# Nanobody design against the FAD assembly factor SdhE

The target is the FAD assembly factor SdhE from Gammaproteobacteria: MSQDKYDLRKIKWRSRRGMRELDQLCDNYLENYFEKAPDEEKDLYLSLLDMQDPELYALLMHKAPYPNEAIKALVLKMNPHLLED

The starting nanobody, numbered sequentially along its chain, is: QVQLVESGGGLVRTGGSLRLSCAASGSVNRLHIWKWYRQAPGLQREWIATIFSRGYTTYASSVEGRFTGSRENEETVYLYLNNLEPEDTAVYYCEVVDIFRGVTYWGQGTQVTVSS

The two are predicted to dock like this:
Amino acid sequence: MSQDKYDLRKIKWRSRRGMRELDQLCDNYLENYFEKAPDEEKDLYLSLLDMQDPELYALLMHKAPYPNEAIKALVLKMNPHLLED
Amino acid sequence: QVQLVESGGGLVRTGGSLRLSCAASGSVNRLHIWKWYRQAPGLQREWIATIFSRGYTTYASSVEGRFTGSRENEETVYLYLNNLEPEDTAVYYCEVVDIFRGVTYWGQGTQVTVSS
């Protein structure tokens, strides 16, 4: 039962924003990083889903400053193209 | 700069129900992570639930199916405690994480006592 703390099906549903760019970044994270992530990072990802689309877009595309190192690390996993800059 | 006040605790009989609330004041927004913990005398603090917006909530296995967390608004969450047992006797705490500042706020707690 401890494995059920994070229900990936519900999280995938709640990750849908209807904006193609954001949906692609969330899908990339869910496919490649989420299940392996420590609980603190999972909670951080889930909290970012509460942001409005313009604010989340600005963060994930690095149009706004990173508030701290934990968010920076998460953003770079969600949008690895930022590493090529 | 965030202050949290838990309320709704009290004395109830086995099988009873309570609704706990956690109300925040100060600079709070919906990006915070809201959690419920409890601590029985002599035991370590136990995580119970994490509440995100729009109805997504995760639970510890010890309370799943009996407890329900919900977010009322940006400043208030609830924890509905059902089918209470004496083992649920504890001080219940609310925690809010300000993810942008990387800081955590705690309330003073509300006592729940379940009698036989």

Every structure and every effect on binding described here is a computational prediction, not a measurement.

## CDR1 and CDR3 against the Asp43 helix and the Asn68 loop

With the starting design as the reference, I33F in CDR1 lowers predicted affinity. The original isoleucine rests against Asp43 and Ser47 on a target helix. The variant has no reliable pose, so we can only suspect that a bulky, nonpolar ring suits this polar spot poorly.

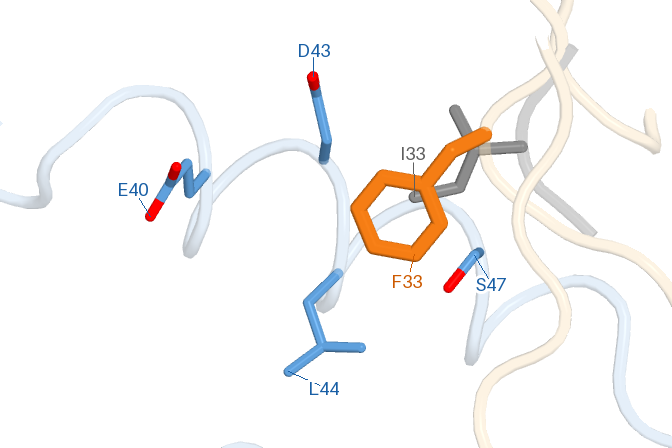
I33F laid onto the reference pose near target Asp43, Leu44 and Ser47, with the old side chain gray, the new one orange and target residues blue. In every panel, a dashed line is a polar contact in that particular model; only those that persist from model to model count as bonds in the text.

Pairing R30E in CDR1 with F100I in CDR3 also underperforms in silico. In the reference, Arg30 only grazes target Asp50 and Gln52, while Phe100 lies against target Pro67 and Ile71 and makes a backbone hydrogen bond with Asn68. The variant cannot be placed confidently, and either the charge reversal or the lost ring could be responsible.

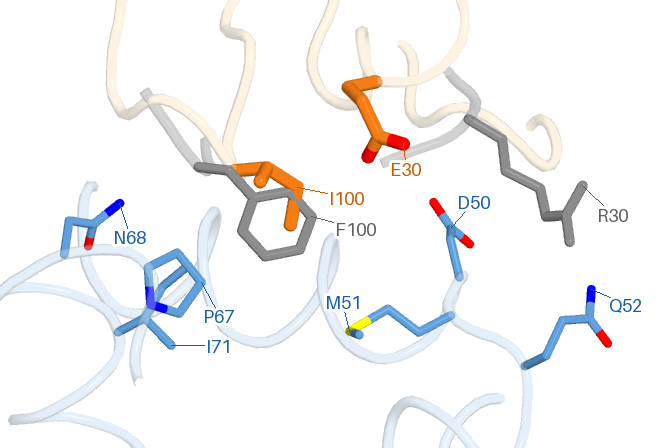
F100I and R30E, with target Asp50, Met51, Gln52, Pro67, Asn68 and Ile71.

F100H alone is predicted to be strongly deleterious. Again the pose is uncertain, but histidine is smaller and more polar than phenylalanine, and probably a poor partner for the target's nonpolar Pro67 and Ile71.

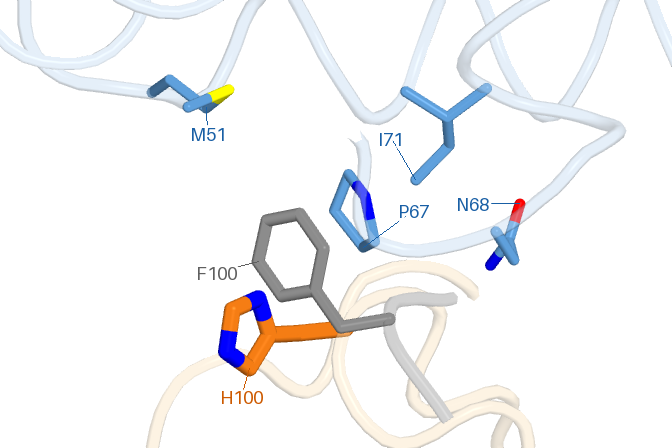
F100H laid onto the reference pose beside target Met51, Pro67, Asn68 and Ile71.

One position earlier, I99V is predicted to be neutral. Valine keeps both the contact with target Leu44 and the backbone hydrogen bond with Asn68, so isoleucine's extra carbon seems dispensable. A salt bridge also appears between binder Arg30 and target Glu55, without a net benefit.

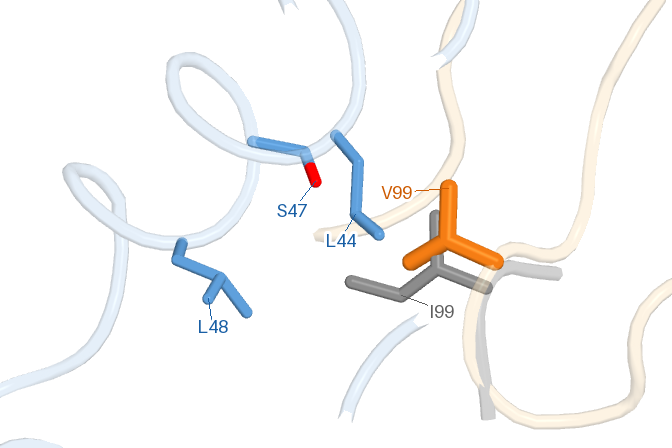
I99V beside target Leu44, Ser47 and Leu48.

With I33H, predicted affinity rises. Histidine stays against target Asp43 and hydrogen-bonds to Ser47, which isoleucine could only touch. Elsewhere, binder Arg30 pairs with target Glu55, and binder Phe52 loses contact with Ser47. Since phenylalanine fared worse at position 33, the likely advantage is a compact side chain that can satisfy the serine hydroxyl. This variant becomes the reference.

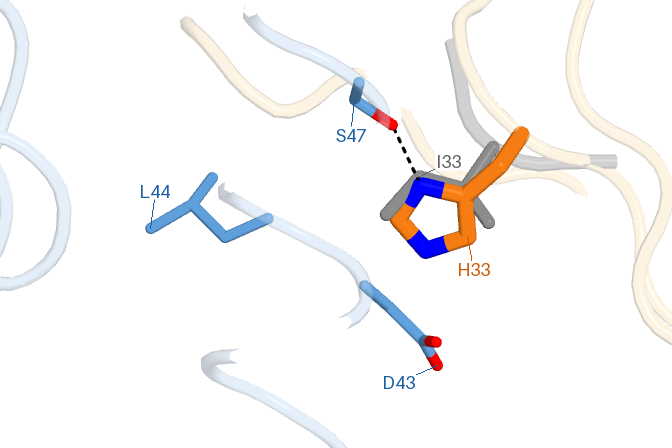
I33H beside target Asp43, Leu44 and Ser47.

## The aromatic residues of CDR2 and CDR3

Predicted affinity falls sharply when F52D in CDR2 is combined with F100W. The tryptophan keeps the phenylalanine's contacts with target Met51, Pro67, Ile71 and Asn68. The new aspartate, however, abandons target Asp43 and Leu46, forming a salt bridge with Arg14 but sitting close to the like-charged Asp50. Binder Tyr56 also comes away from target Lys10, Ile11 and Leu46. The disruption centres on CDR2, which points to F52D, though the pair does not isolate it.

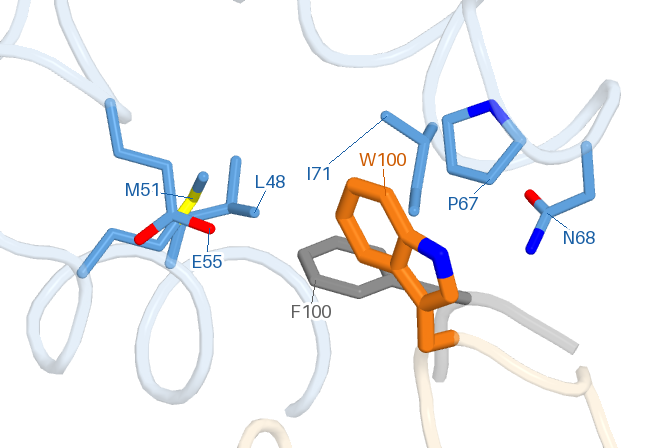
F100W with target Leu48, Met51, Glu55, Pro67, Asn68 and Ile71.

R30L with Y56W leaves predicted affinity about where it was. Leucine gives up the salt bridge to target Glu55 and finds no lasting partner. Tryptophan still covers target Ile11, Arg14 and Leu46, but loses the tyrosine's contact with Lys10 and its hydrogen bond to the Asp7 backbone. New contacts, from binder Leu31 to target Leu48 and from binder Arg54 to target Asp50, may compensate. The reference stays as it is.

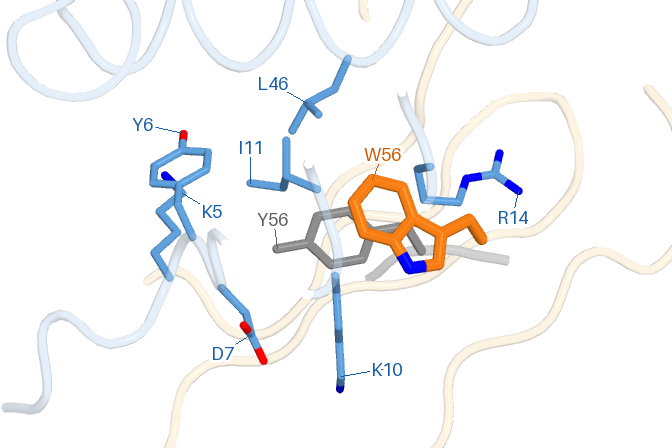
Y56W among target Asp7, Lys10, Ile11, Arg14 and Leu46.

Y56V, by itself, underperforms badly in silico, and no dependable pose emerges. Valine has neither the reach nor the hydroxyl to reproduce the tyrosine's interactions. Set beside the tryptophan variant, this suggests that a broad ring against target Ile11, Arg14 and Leu46 matters more than the hydrogen bond.

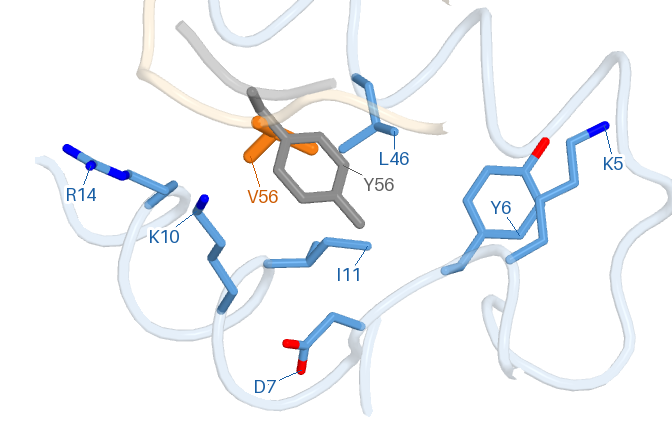
Y56V among target Asp7, Lys10, Ile11, Arg14 and Leu46.

In CDR3, F100W together with G102A is predicted to be beneficial. The larger ring retains target Met51, Pro67, Ile71 and the backbone bond with Asn68, and now extends to Leu59. Alanine settles against target Asn68, which glycine hardly reached, and binder Thr58 gains contact with target Lys5. Both mutations add nonpolar surface to the interface, so the credit cannot be divided. Both pass into the new reference.

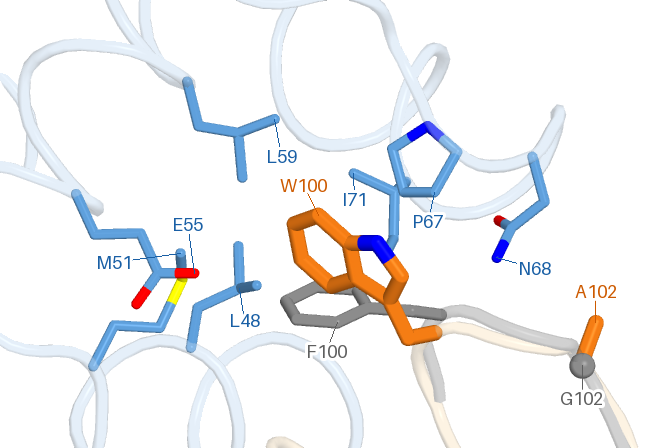
F100W and G102A, with target Met51, Leu59, Pro67, Asn68 and Ile71.

## CDR2 between Arg14 and Asp43

For R30F with F52Y, predicted affinity is much lower. Phe30 exchanges the salt bridge to target Glu55 for glancing contact with that residue and Met51. Tyr52 stays against target Asp43 and Leu46 and even adds a hydrogen bond to Asp43. Yet other CDR2 hydrogen bonds disappear, from binder Arg54 to target Arg14 and from binder Tyr56 to the target's Asp7 backbone.

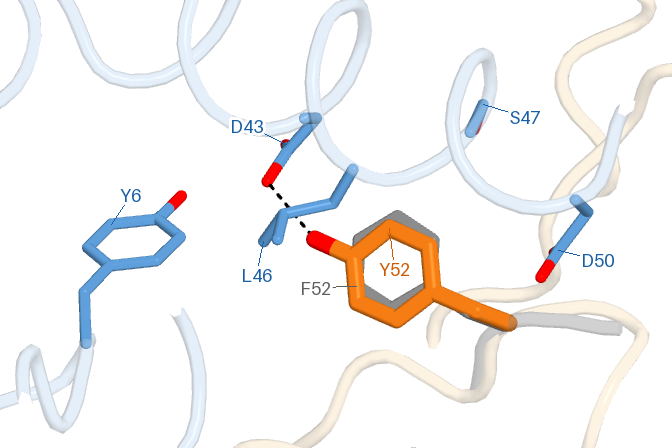
F52Y near target Tyr6, Asp43, Leu46, Ser47 and Asp50.

R30S with G55V likewise produces a large drop in predicted affinity, and the binder's placement is uncertain. Serine cannot make the arginine's salt bridge to target Glu55. Binder Gly55 only brushes target Arg14, but glycine allows backbone angles that valine resists, so the shape of CDR2 may be at stake. Neither explanation is tested separately.

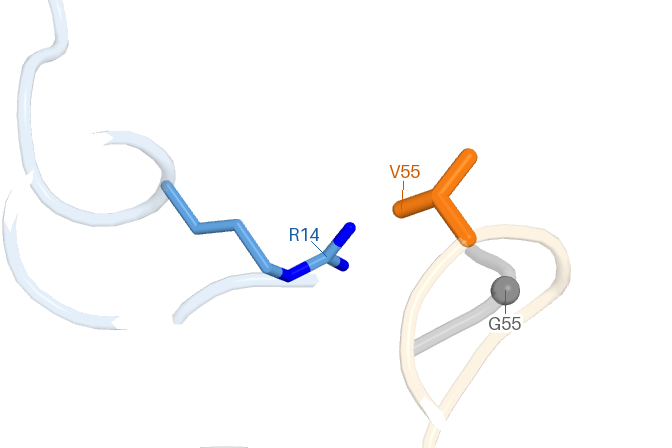
G55V laid onto the reference pose near target Arg14.

On its own, F52Y is predicted to be strongly deleterious, so it needs no help from R30F to do harm. The hydroxyl hydrogen-bonds to target Asp43, and the ring keeps Leu46 but no longer lies against Asp43. Binder Lys35 now sits near the like-charged target Lys5, and binder Thr58 loses target Tyr6. Accommodating the hydroxyl may shift the surrounding interface, at a cost that the new hydrogen bond does not repay.

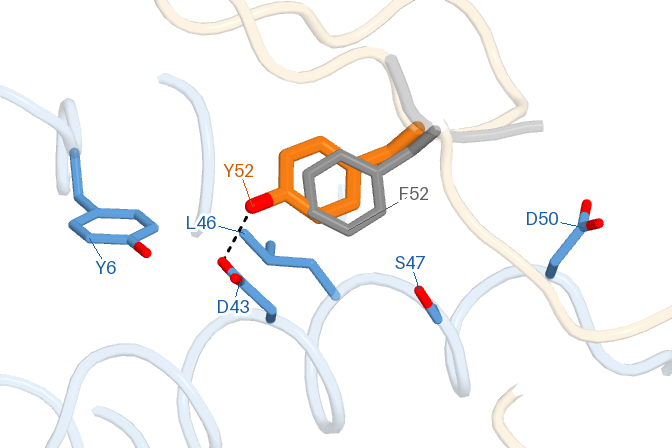
F52Y with target Tyr6, Asp43, Leu46, Ser47 and Asp50.

Predicted affinity is lower for G55L with I99T. Leucine makes no persistent target contact, and threonine preserves the isoleucine's contacts with target Leu44, Ser47 and Asn68. The losses lie in CDR2, where Arg54 gives up its backbone bond with target Arg14 and Thr58 leaves target Tyr6. That fits a loop that prefers glycine at 55, although a polar threonine beside target Leu44 could also contribute.

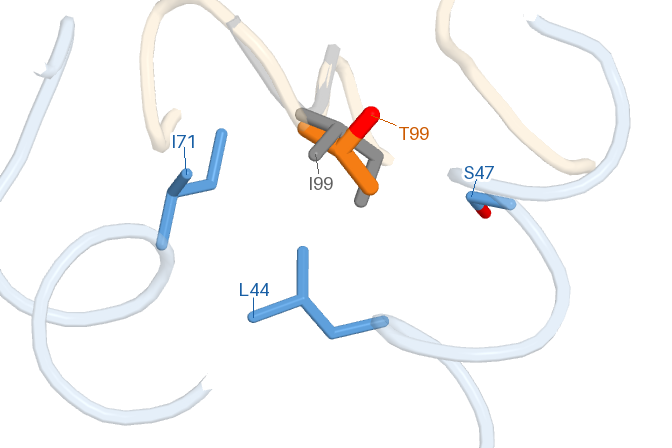
I99T near target Leu44, Ser47 and Ile71.

Y56R sends predicted affinity steeply down. The arginine makes a salt bridge to target Asp50, but lies against the positively charged Arg14 and forfeits the tyrosine's contacts with Asp7, Lys10, Ile11 and Leu46. A salt bridge appears to be a poor substitute for an aromatic ring on this patch.

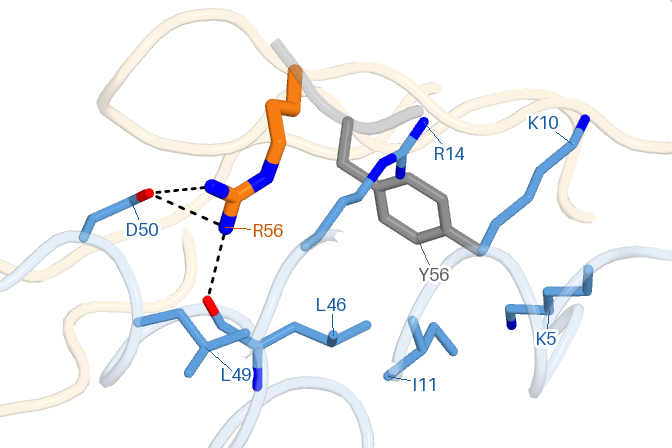
Y56R among target Lys10, Ile11, Arg14, Leu46 and Asp50.

## Around the target's Asp43 and Lys5

H33P with T58K underperforms by a wide margin in silico. Proline cannot hydrogen-bond to target Ser47 and leaves Asp43. Lys58 gains a hydrogen bond to target Tyr6 and a salt bridge to Asp43, but loses target Lys5, as does the binder's framework residue Trp47. Contacts change as far away as binder Ala102, which leaves target Asn68. The whole binder seems to shift, and either mutation could be the cause.

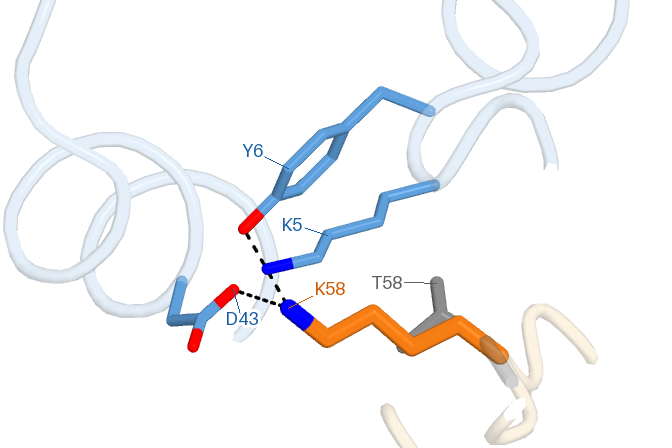
T58K beside target Lys5, Tyr6 and Asp43.

The combination of K35I in CDR1 and Y59G in CDR2 is also predicted to be highly deleterious, with no trustworthy pose. Isoleucine removes the salt bridge from binder Lys35 to target Asp43, an obvious suspect. Binder Tyr59 scarcely contacts target Lys5, but replacing it with glycine could loosen the nanobody's own structure.

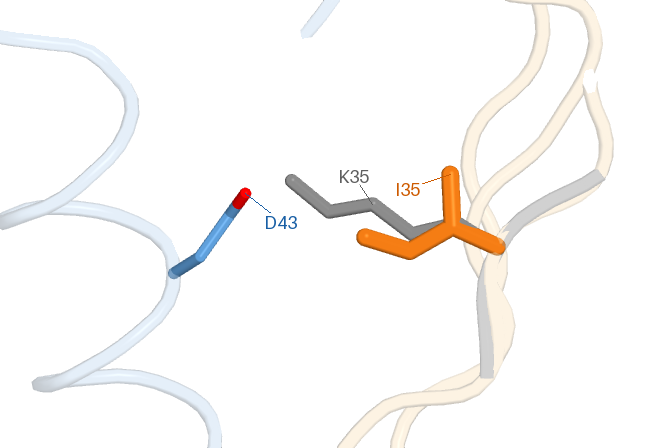
K35I laid onto the reference pose opposite target Asp43.

## The Asn68 loop and the target's N-terminal segment

A102I lowers predicted affinity. Isoleucine touches target Asn68 just as alanine does and gains no further partner. The contacts do not explain the loss, though a branched side chain may be awkward at this point in CDR3.

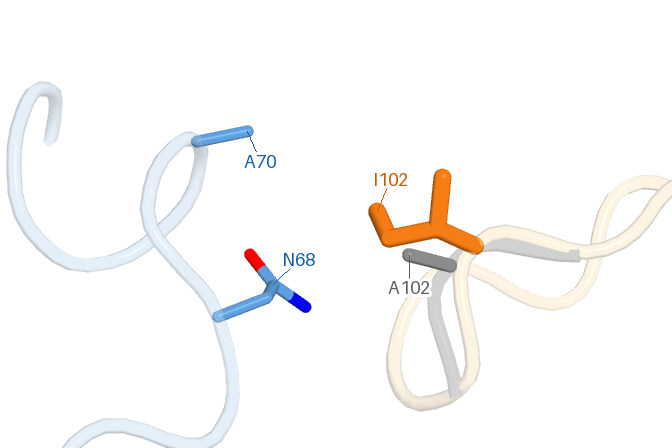
A102I beside target Asn68 and Ala70.

With W100A, predicted affinity falls a long way. The backbone hydrogen bond with target Asn68 survives, but the side-chain contacts with Met51, Leu59, Pro67 and Ile71 all vanish. Nearby, binder Ile99 loses target Ser47 and binder Ala102 loses Asn68. The ring thus appears both to cover a hydrophobic patch and to hold its neighbours in place.

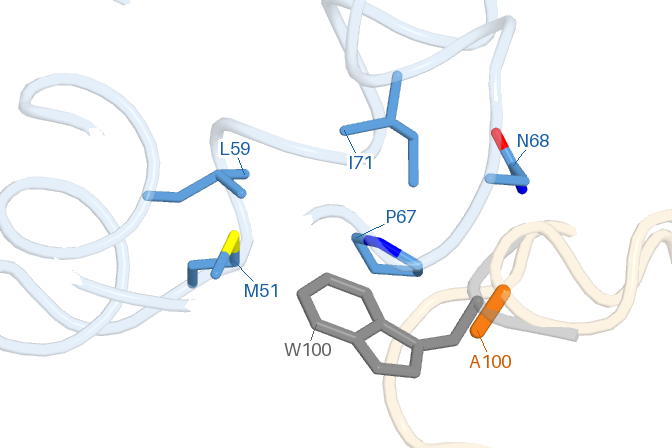
W100A with target Met51, Leu59, Pro67, Asn68 and Ile71.

T58V with T104S outperforms the reference in silico. Valine contacts target Lys5 and Tyr6 as threonine did, with a methyl in place of the hydroxyl. Position 104 in CDR3 has no stable target contact before or after. Binder Arg54 moves its backbone hydrogen bond from target Arg14 to Asp50, and binder His33 loses contact with target Asp43. A less polar surface against target Tyr6 is plausible, but the contacts do not settle which mutation helps. Both are kept.

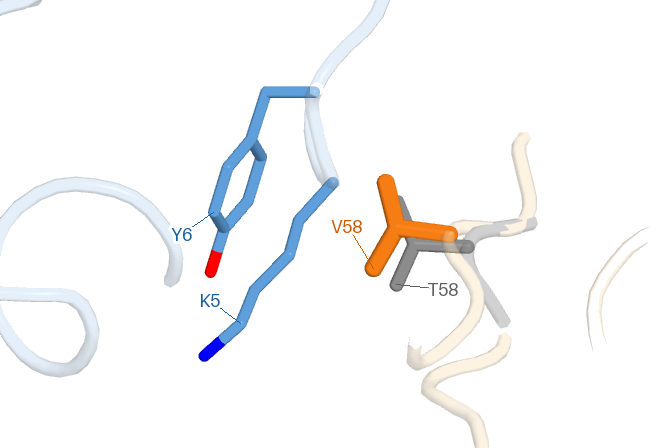
T58V against target Lys5 and Tyr6.

## What SdhE wants from a binder

That last variant is the best of the run. It carries I33H, T58V, F100W, G102A and T104S, its modelled interface is confident, and its predicted affinity is much higher than that of the starting design.

Its sequence is: QVQLVESGGGLVRTGGSLRLSCAASGSVNRLHHWKWYRQAPGLQREWIATIFSRGYTVYASSVEGRFTGSRENEETVYLYLNNLEPEDTAVYYCEVVDIWRAVSYWGQGTQVTVSS

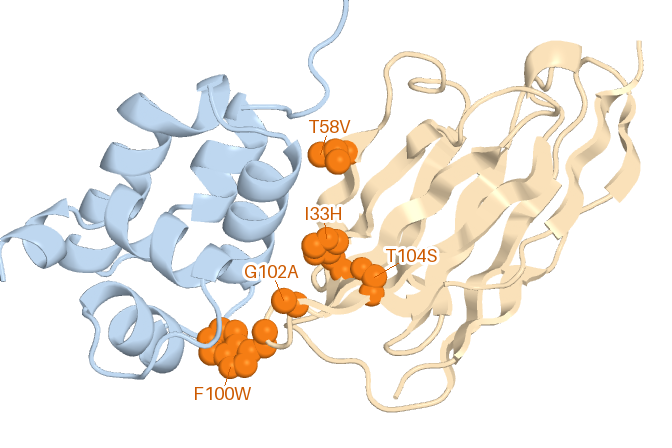
The final complex, with the target pale blue, the binder pale orange and the side chains that differ from the start as orange spheres.

The predictions favor an interface carried by aromatic side chains. Binder position 100 needs a large hydrophobic ring, tryptophan in the best design, over target Met51, Leu59, Pro67 and Ile71. Position 56 suits tyrosine, or possibly tryptophan, against target Ile11, Arg14 and Leu46. Position 52 does best as phenylalanine against target Asp43 and Leu46.

Around these, the models favor histidine at 33, hydrogen-bonded to target Ser47. The best design also retains the salt bridge from binder Lys35 to target Asp43 and the hydrogen bonds from binder Ser53 and Arg54 to target Asp50, though none is tested alone. Modest nonpolar side chains fit the remaining sites: isoleucine or valine at 99 against target Leu44, valine at 58 against target Lys5 and Tyr6, and alanine at 102 beside target Asn68.

The predictions argue against shrinking the rings at 56 and 100, putting charge on the CDR2 aromatic positions, adding a hydroxyl at 52, and placing phenylalanine at 33 or isoleucine at 102. More tentatively, they favor leaving the binder's Gly55 alone. On this target, a new hydrogen bond or salt bridge is not predicted to pay when it comes at the expense of aromatic packing.